The target is a bacterial protein containing an N-acetylmuramoyl-L-alanine amidase domain, from a family known for cutting cell wall peptidoglycan. The sequence used here may be just one domain of it.

Target sequence: MRPLTHIVLHHSATDATLGMCDPEGAALWAAIERNHQKRWANTVPGYVCDYHFGLGPTGVVFAGQPLAMVAFNCGNARINAVSIAICFLGNFQVARMPAVQYTAGVQLLRSLSAHHVIPPSRLMLHREVPSERTGIPGFTACPGRWFPSAAIRTALQEHGGGGLSRAVMTR

Starting minibinder, 83 residues: MITKEELELILKVAGIDPKTVKSLEVKETANFTHPLYRNYFLELTILNDKGEEIPLDVLAIFRYDGKDPSKPKEVVVIVTPRK

The site centers on the target's strand residues Phe53 and Gly59 through Ala63. Around them lie helices carrying Ala26, Glu33, Gln107 and Leu108, and a loop near the C-terminus. The binder meets this surface mainly with three of its own strands.

All structures and binding effects here are computed, not measured. Every mutation is in the binder, and each mutant is compared with the baseline, the best design up to that point.

## Mutant 1: Phe32Lys

Q: What does Phe32Lys do in a binder loop?

A: Predicted affinity increases. Lysine rests against target Gly59 and Val60, as phenylalanine did, so its long carbon stem may be enough for this patch. The binder also shifts, separating its Val13 from target Val168 and its Glu74 from target Met169. These contacts offer no clear reason for the gain. Lys32 joins the baseline.

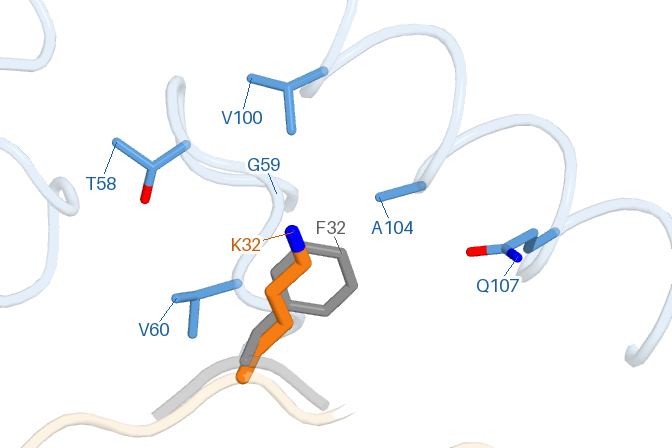
Phe32Lys near target Gly59 and Val60, with the old side chain in gray, the new one in orange and target residues in blue. Only one of the repeated predictions is pictured each time, with dashes for its possible hydrogen bonds; a bond that most other predictions lack is treated as absent in the text.

## Mutant 2: Tyr37His and Arg63Gln

Q: How do Tyr37His and Arg63Gln, on the second and third strands, fare together?

A: The pair is predicted to weaken binding. Tyr37 touches target Ala26 and Phe62, whereas the smaller histidine keeps only Phe62. Arg63 forms a salt bridge with target Glu33 and a hydrogen bond to the backbone of target Ala63. Glutamine, shorter and uncharged, loses both and only grazes that alanine. Either mutation could be responsible, and neither is kept.

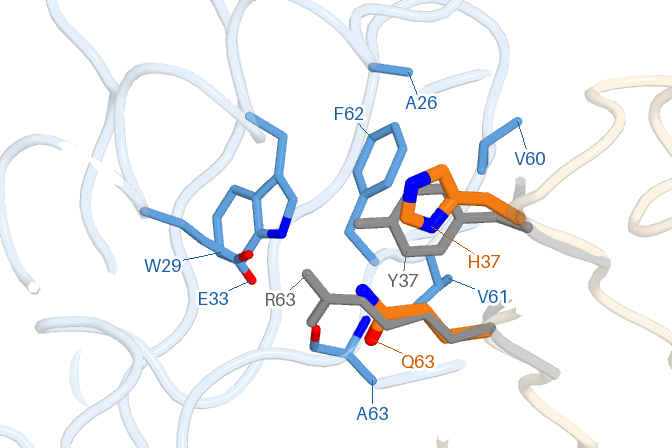
Tyr37His and Arg63Gln with target Ala26, Glu33, Phe62 and Ala63.

## Mutant 3: Tyr37Ile

Q: What happens with Tyr37Ile alone?

A: It is predicted to impair binding severely. The model can no longer place the binder with confidence, so there are no new contacts to read. Isoleucine is hydrophobic, but its short, branched shape probably cannot span target Ala26 and Phe62 as a flat ring does. Tyr37 stays.

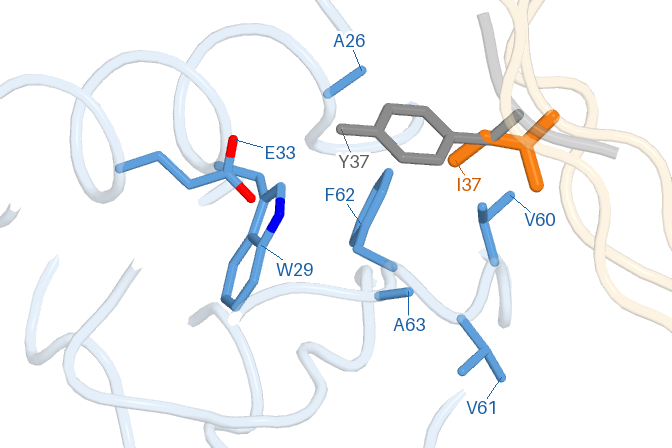
Tyr37Ile laid onto the baseline pose, near target Ala26, Trp29 and Phe62.

## Mutant 4: Leu59Asn

Q: What is the effect of Leu59Asn on the third strand?

A: Predicted affinity decreases sharply. In the baseline, Leu59 meets target Leu108 in a simple hydrophobic pairing, while the mutant has no reliable docked arrangement. Asparagine is similar in size, but its amide would likely give up water without finding a hydrogen bond partner on that leucine. The baseline is unchanged.

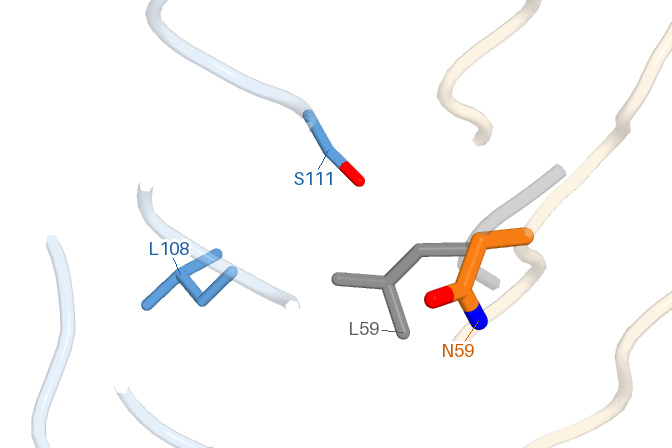
Leu59Asn superimposed on the baseline pose beside target Leu108 and Ser111.

## Mutant 5: Asn39Val

Q: Where does Asn39Val, on the second strand, leave the design?

A: Far less likely to bind, by the model. Asn39 both touches target Val61 and hydrogen bonds to its backbone. With valine, the binder's placement becomes uncertain. Valine's side chain cannot form a hydrogen bond, which suggests that nonpolar contact alone is insufficient here. Asn39 is retained.

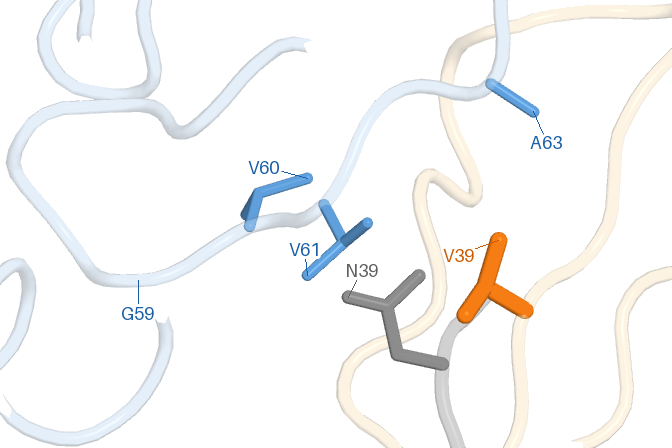
Asn39Val beside target Gly59, Val60 and Val61.

## Mutant 6: Val76Ala

Q: How does the fourth strand respond to Val76Ala?

A: This mutant underperforms in silico. Val76 lies against target Phe53 and Arg171. Alanine still reaches Phe53, but trades Arg171 for Met169 as the binder shifts, and binder Tyr37 picks up target Trp29. With two fewer methyl groups, alanine plausibly fills the space beside Phe53 less well. Valine stays.

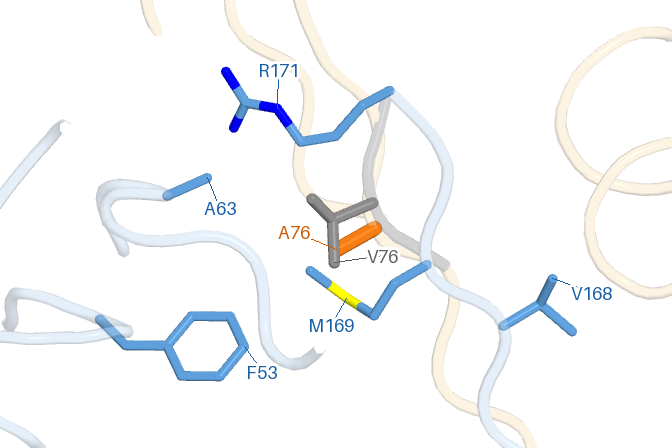
Val76Ala with target Phe53, Met169 and Arg171.

## Mutant 7: Tyr37Val and Ile61Tyr

Q: What comes of combining Tyr37Val with Ile61Tyr?

A: The combination is predicted to weaken binding greatly, and no dependable complex emerges. Valine removes the ring that meets target Ala26 and Phe62. On the third strand, tyrosine may crowd the spot where Ile61 nestles against target Phe53 and Val61. Since Tyr37Ile was so costly alone, the valine could account for the whole loss, leaving Ile61Tyr hard to judge. Both are dropped.

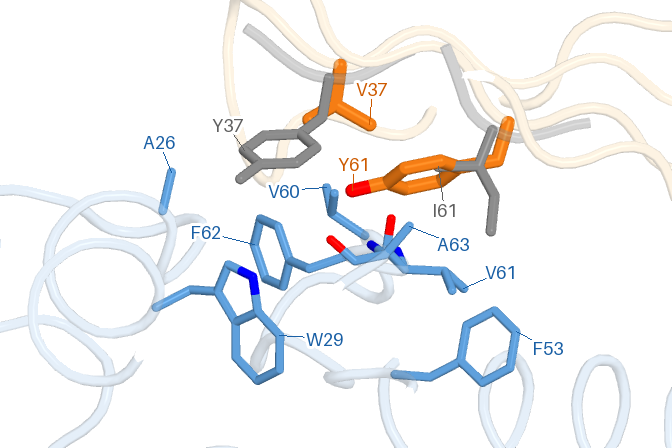
Tyr37Val and Ile61Tyr overlaid on the baseline pose, with target Ala26, Phe53, Val61 and Phe62.

## Mutant 8: Tyr37Asp

Q: How does a negative charge, introduced by Tyr37Asp, affect the design?

A: Predicted affinity decreases steeply, and the model cannot settle on a binding position. Aspartate is short and strongly hydrated, so it is probably a poor replacement for a ring lying against nonpolar target Ala26 and Phe62. The baseline keeps its tyrosine.

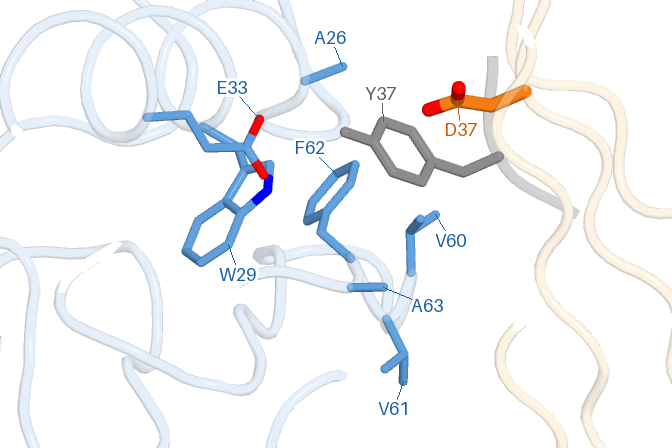
Tyr37Asp near target Ala26, Trp29, Glu33 and Phe62.

## Mutant 9: Val75Leu and Val79Ala

Q: What do Val75Leu and Val79Ala do on the fourth strand?

A: Together they are predicted to strengthen binding. Val75 has no consistent contact with the target, and the longer leucine just brushes target Thr170. Position 79 hydrogen bonds to target His115 through its own backbone, so that bond survives the smaller side chain. Such small differences do not explain the result, and neither mutation can be credited alone. Both enter the baseline alongside Lys32.

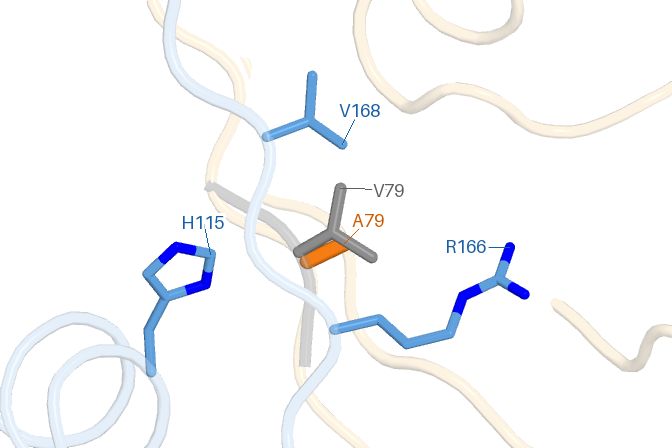
Val79Ala with target His115, Arg166 and Val168.

## Mutant 10: Phe41Ile and Val76Met

Q: How does the new baseline take Phe41Ile plus Val76Met?

A: It underperforms in silico by a wide margin. Phe41, on the second strand, leans on target Gln107, which isoleucine hardly reaches. Met76 keeps valine's contact with target Phe53 and adds target Leu67. Elsewhere, binder Tyr37 gains target Trp29, but binder Thr80 comes away from target Ser111, Ala114 and His115. The looser fit along that helix may outweigh the additions, though the blame cannot be assigned to one mutation. Neither is carried forward.

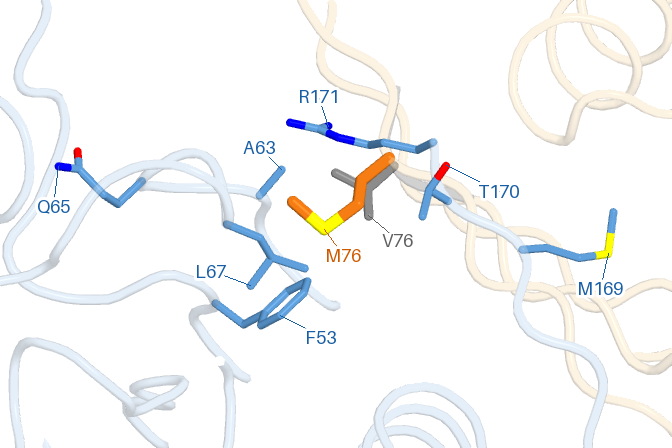
Val76Met with target Phe53, Ala63 and Leu67.

## Mutant 11: Tyr37Met

Q: What about Tyr37Met, with its long, flexible side chain?

A: By the model, this binder is much less likely to bind, and its position on the target is unresolved. Methionine offers length and hydrophobicity for target Ala26 and Phe62, but no flat face. Isoleucine, valine and aspartate lack one too, while the mutant containing histidine lost less and stayed docked. That pattern points to a preference for an aromatic ring, and Tyr37 remains.

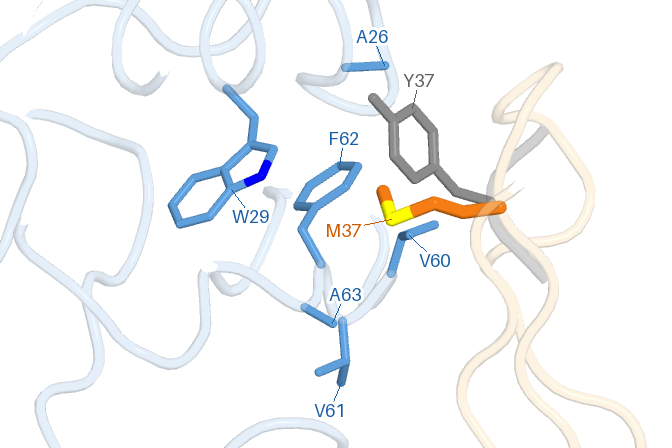
Tyr37Met placed on the baseline pose near target Ala26, Trp29 and Phe62.

## Mutant 12: Leu59Glu

Q: What follows from Leu59Glu?

A: A large decrease in predicted affinity, with no trustworthy pose. Glutamate would put a charge where Leu59 meets target Leu108. Neutral asparagine also fared very poorly, so the shared problem is probably a polar group in a hydrophobic contact. Leucine stays.

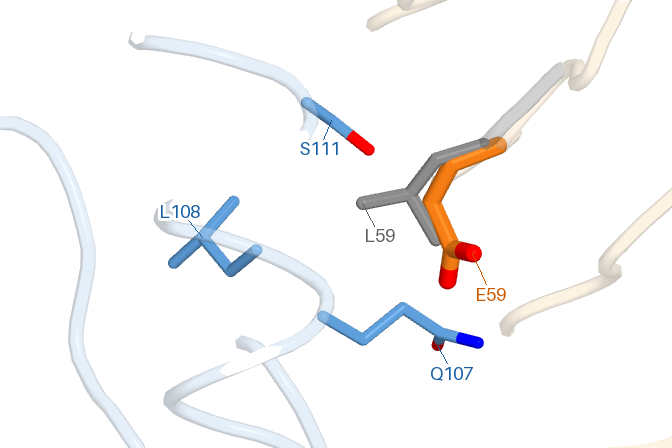
Leu59Glu modelled onto the baseline pose, with target Gln107, Leu108 and Ser111.

## Mutant 13: Asn39Lys

Q: How does Asn39Lys compare with the baseline?

A: It is predicted to impair binding heavily, leaving the docking uncertain. Lysine can donate hydrogen bonds, but its charged tip lies much farther out than the amide that Asn39 offers the backbone of target Val61. Taken with the valine result, this suggests the position needs a polar group at just the right distance. The mutation is set aside.

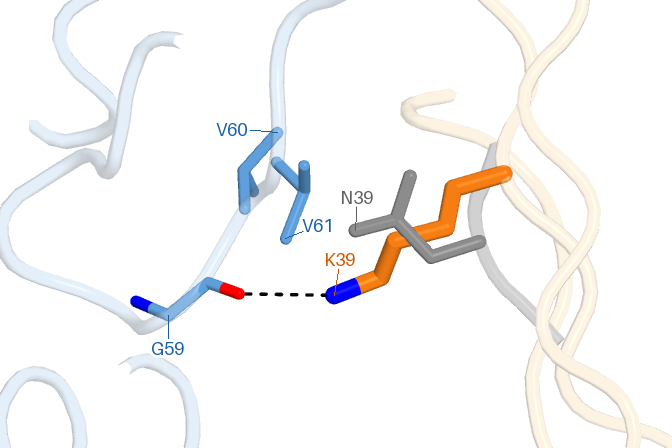
Asn39Lys next to target Gly59, Val60 and Val61.

## Mutant 14: Phe41Ile and Arg63Leu

Q: What happens when Phe41Ile is paired with Arg63Leu?

A: Predicted affinity decreases drastically, and the model finds no convincing way to seat the binder. Leucine cannot reproduce the salt bridge from Arg63 to target Glu33, and isoleucine removes the ring beside target Gln107. Every mutant altering position 41 or 63 has lost ground, but each carried another mutation, so their separate costs are unknown. The baseline stands.

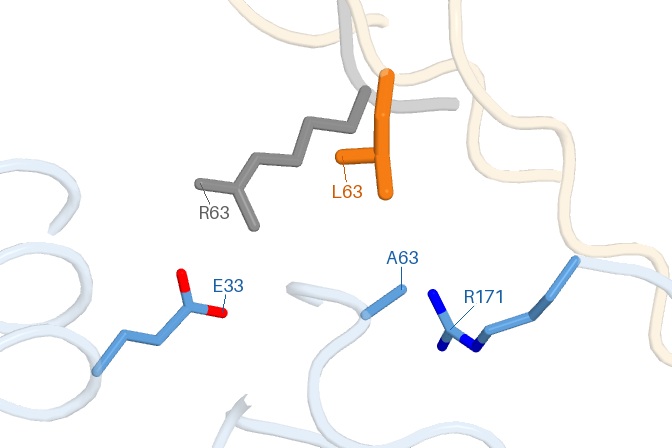
Arg63Leu laid over the baseline pose, with target Glu33, Ala63 and Arg171.

## Mutant 15: Ile61Thr and Thr80Pro

Q: What is the joint effect of Ile61Thr and Thr80Pro?

A: They are predicted to weaken binding substantially, and the complex is poorly defined. In the baseline, Ile61 fits among target Phe53, Val61 and Ala63, while Thr80 lies along target Ser111, Ala114 and His115. Threonine at 61 would bring a hydroxyl into a nonpolar cluster, and proline could distort the fourth strand. Either might suffice, and both are discarded.

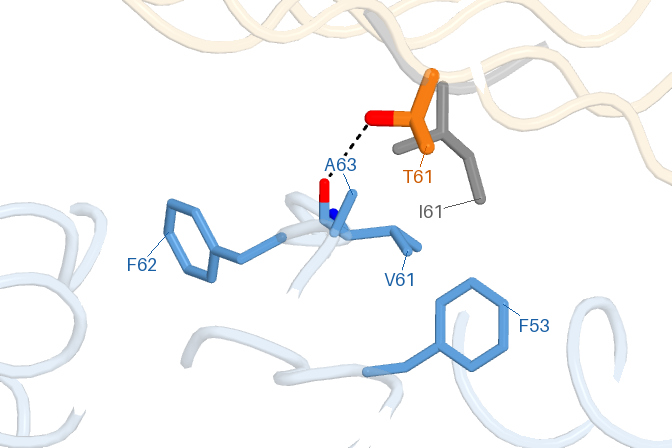
Ile61Thr among target Phe53, Val61, Phe62 and Ala63.

## Mutant 16: Glu74Gln

Q: What does Glu74Gln do on the fourth strand?

A: It outperforms the baseline in silico. Glu74 had formed a salt bridge with target Arg171. Glutamine gives that up, instead touching target Ala63 and hydrogen bonding to the backbone of target Gly64. Unlike a carboxylate, its amide can donate a hydrogen bond, which may be worth more here than the charge pair. Binder Tyr37 also gains target Trp29, though that contact appeared in two losing mutants as well. Gln74 is carried forward.

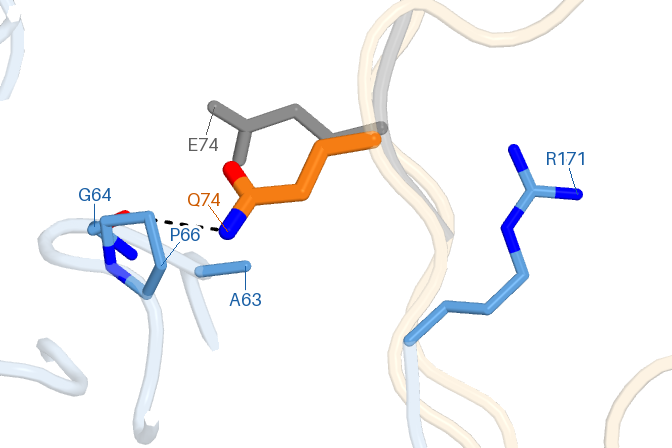
Glu74Gln with target Ala63, Gly64, Pro66 and Arg171.

## Mutant 17: Ala14Lys and Pro81Lys

Q: How do two lysines, from Ala14Lys and Pro81Lys, change things?

A: Predicted affinity is essentially unchanged. In the binder's first helix, position 14 swaps faint contact with target Val168 and Met169 for an equally faint one with target His115. Pro81 touches target Ser165, whereas Lys81 finds no lasting partner. Binder Thr33 also loses a hydrogen bond to target Glu24. These contacts may be peripheral, or the effects may cancel. The baseline stays as it is.

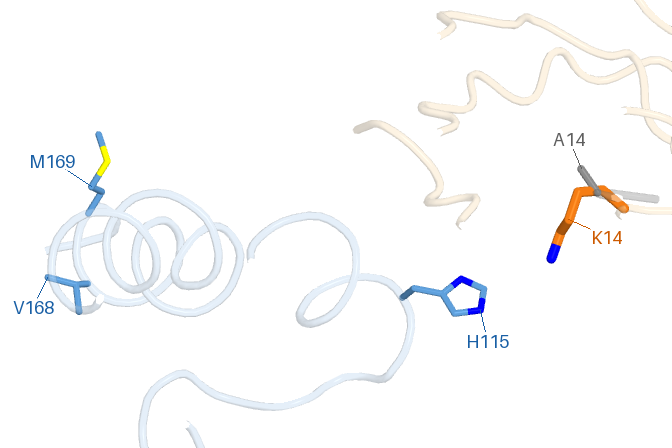
Ala14Lys near target His115, Val168 and Met169.

## The design and its target

The best design is mutant 16, which carries Phe32Lys, Glu74Gln, Val75Leu and Val79Ala. It far outperforms the starting binder in silico, and its interface is predicted with confidence.

Final sequence: MITKEELELILKVAGIDPKTVKSLEVKETANKTHPLYRNYFLELTILNDKGEEIPLDVLAIFRYDGKDPSKPKQLVVIATPRK

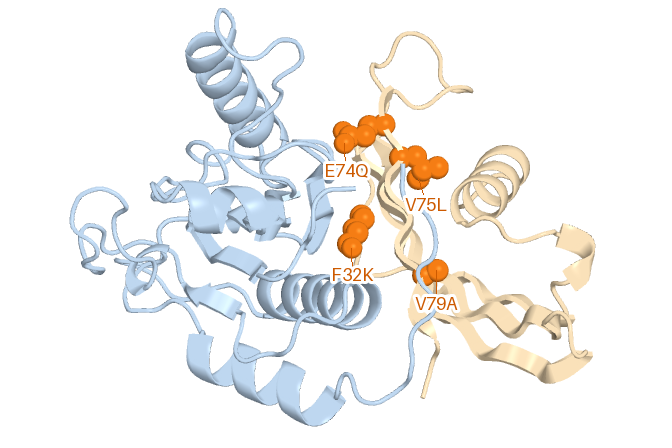
The final complex, with the target in pale blue, the binder in pale orange and the side chains that differ from the start as orange spheres.

The predictions favor three binder residues most clearly: aromatic Tyr37 against target Ala26, Trp29 and Phe62, compact, polar Asn39 bonding to the backbone of target Val61, and hydrophobic Leu59 against target Leu108. Beside target Phe53, they prefer valine to alanine at binder position 76.

Paired mutations give more tentative support for keeping Ile61 in the nonpolar cluster around target Phe53, Arg63 opposite target Glu33, Phe41 by target Gln107 and Thr80 along the helix bearing target His115. Around this core, the model prefers lysine at 32, a neutral amide at 74 that reaches the backbone of target Gly64, and Leu75 together with Ala79.

By these predictions, the things to avoid are a nonaromatic side chain at binder position 37, a nonpolar or long, charged one at 39, and a polar or charged one at 59.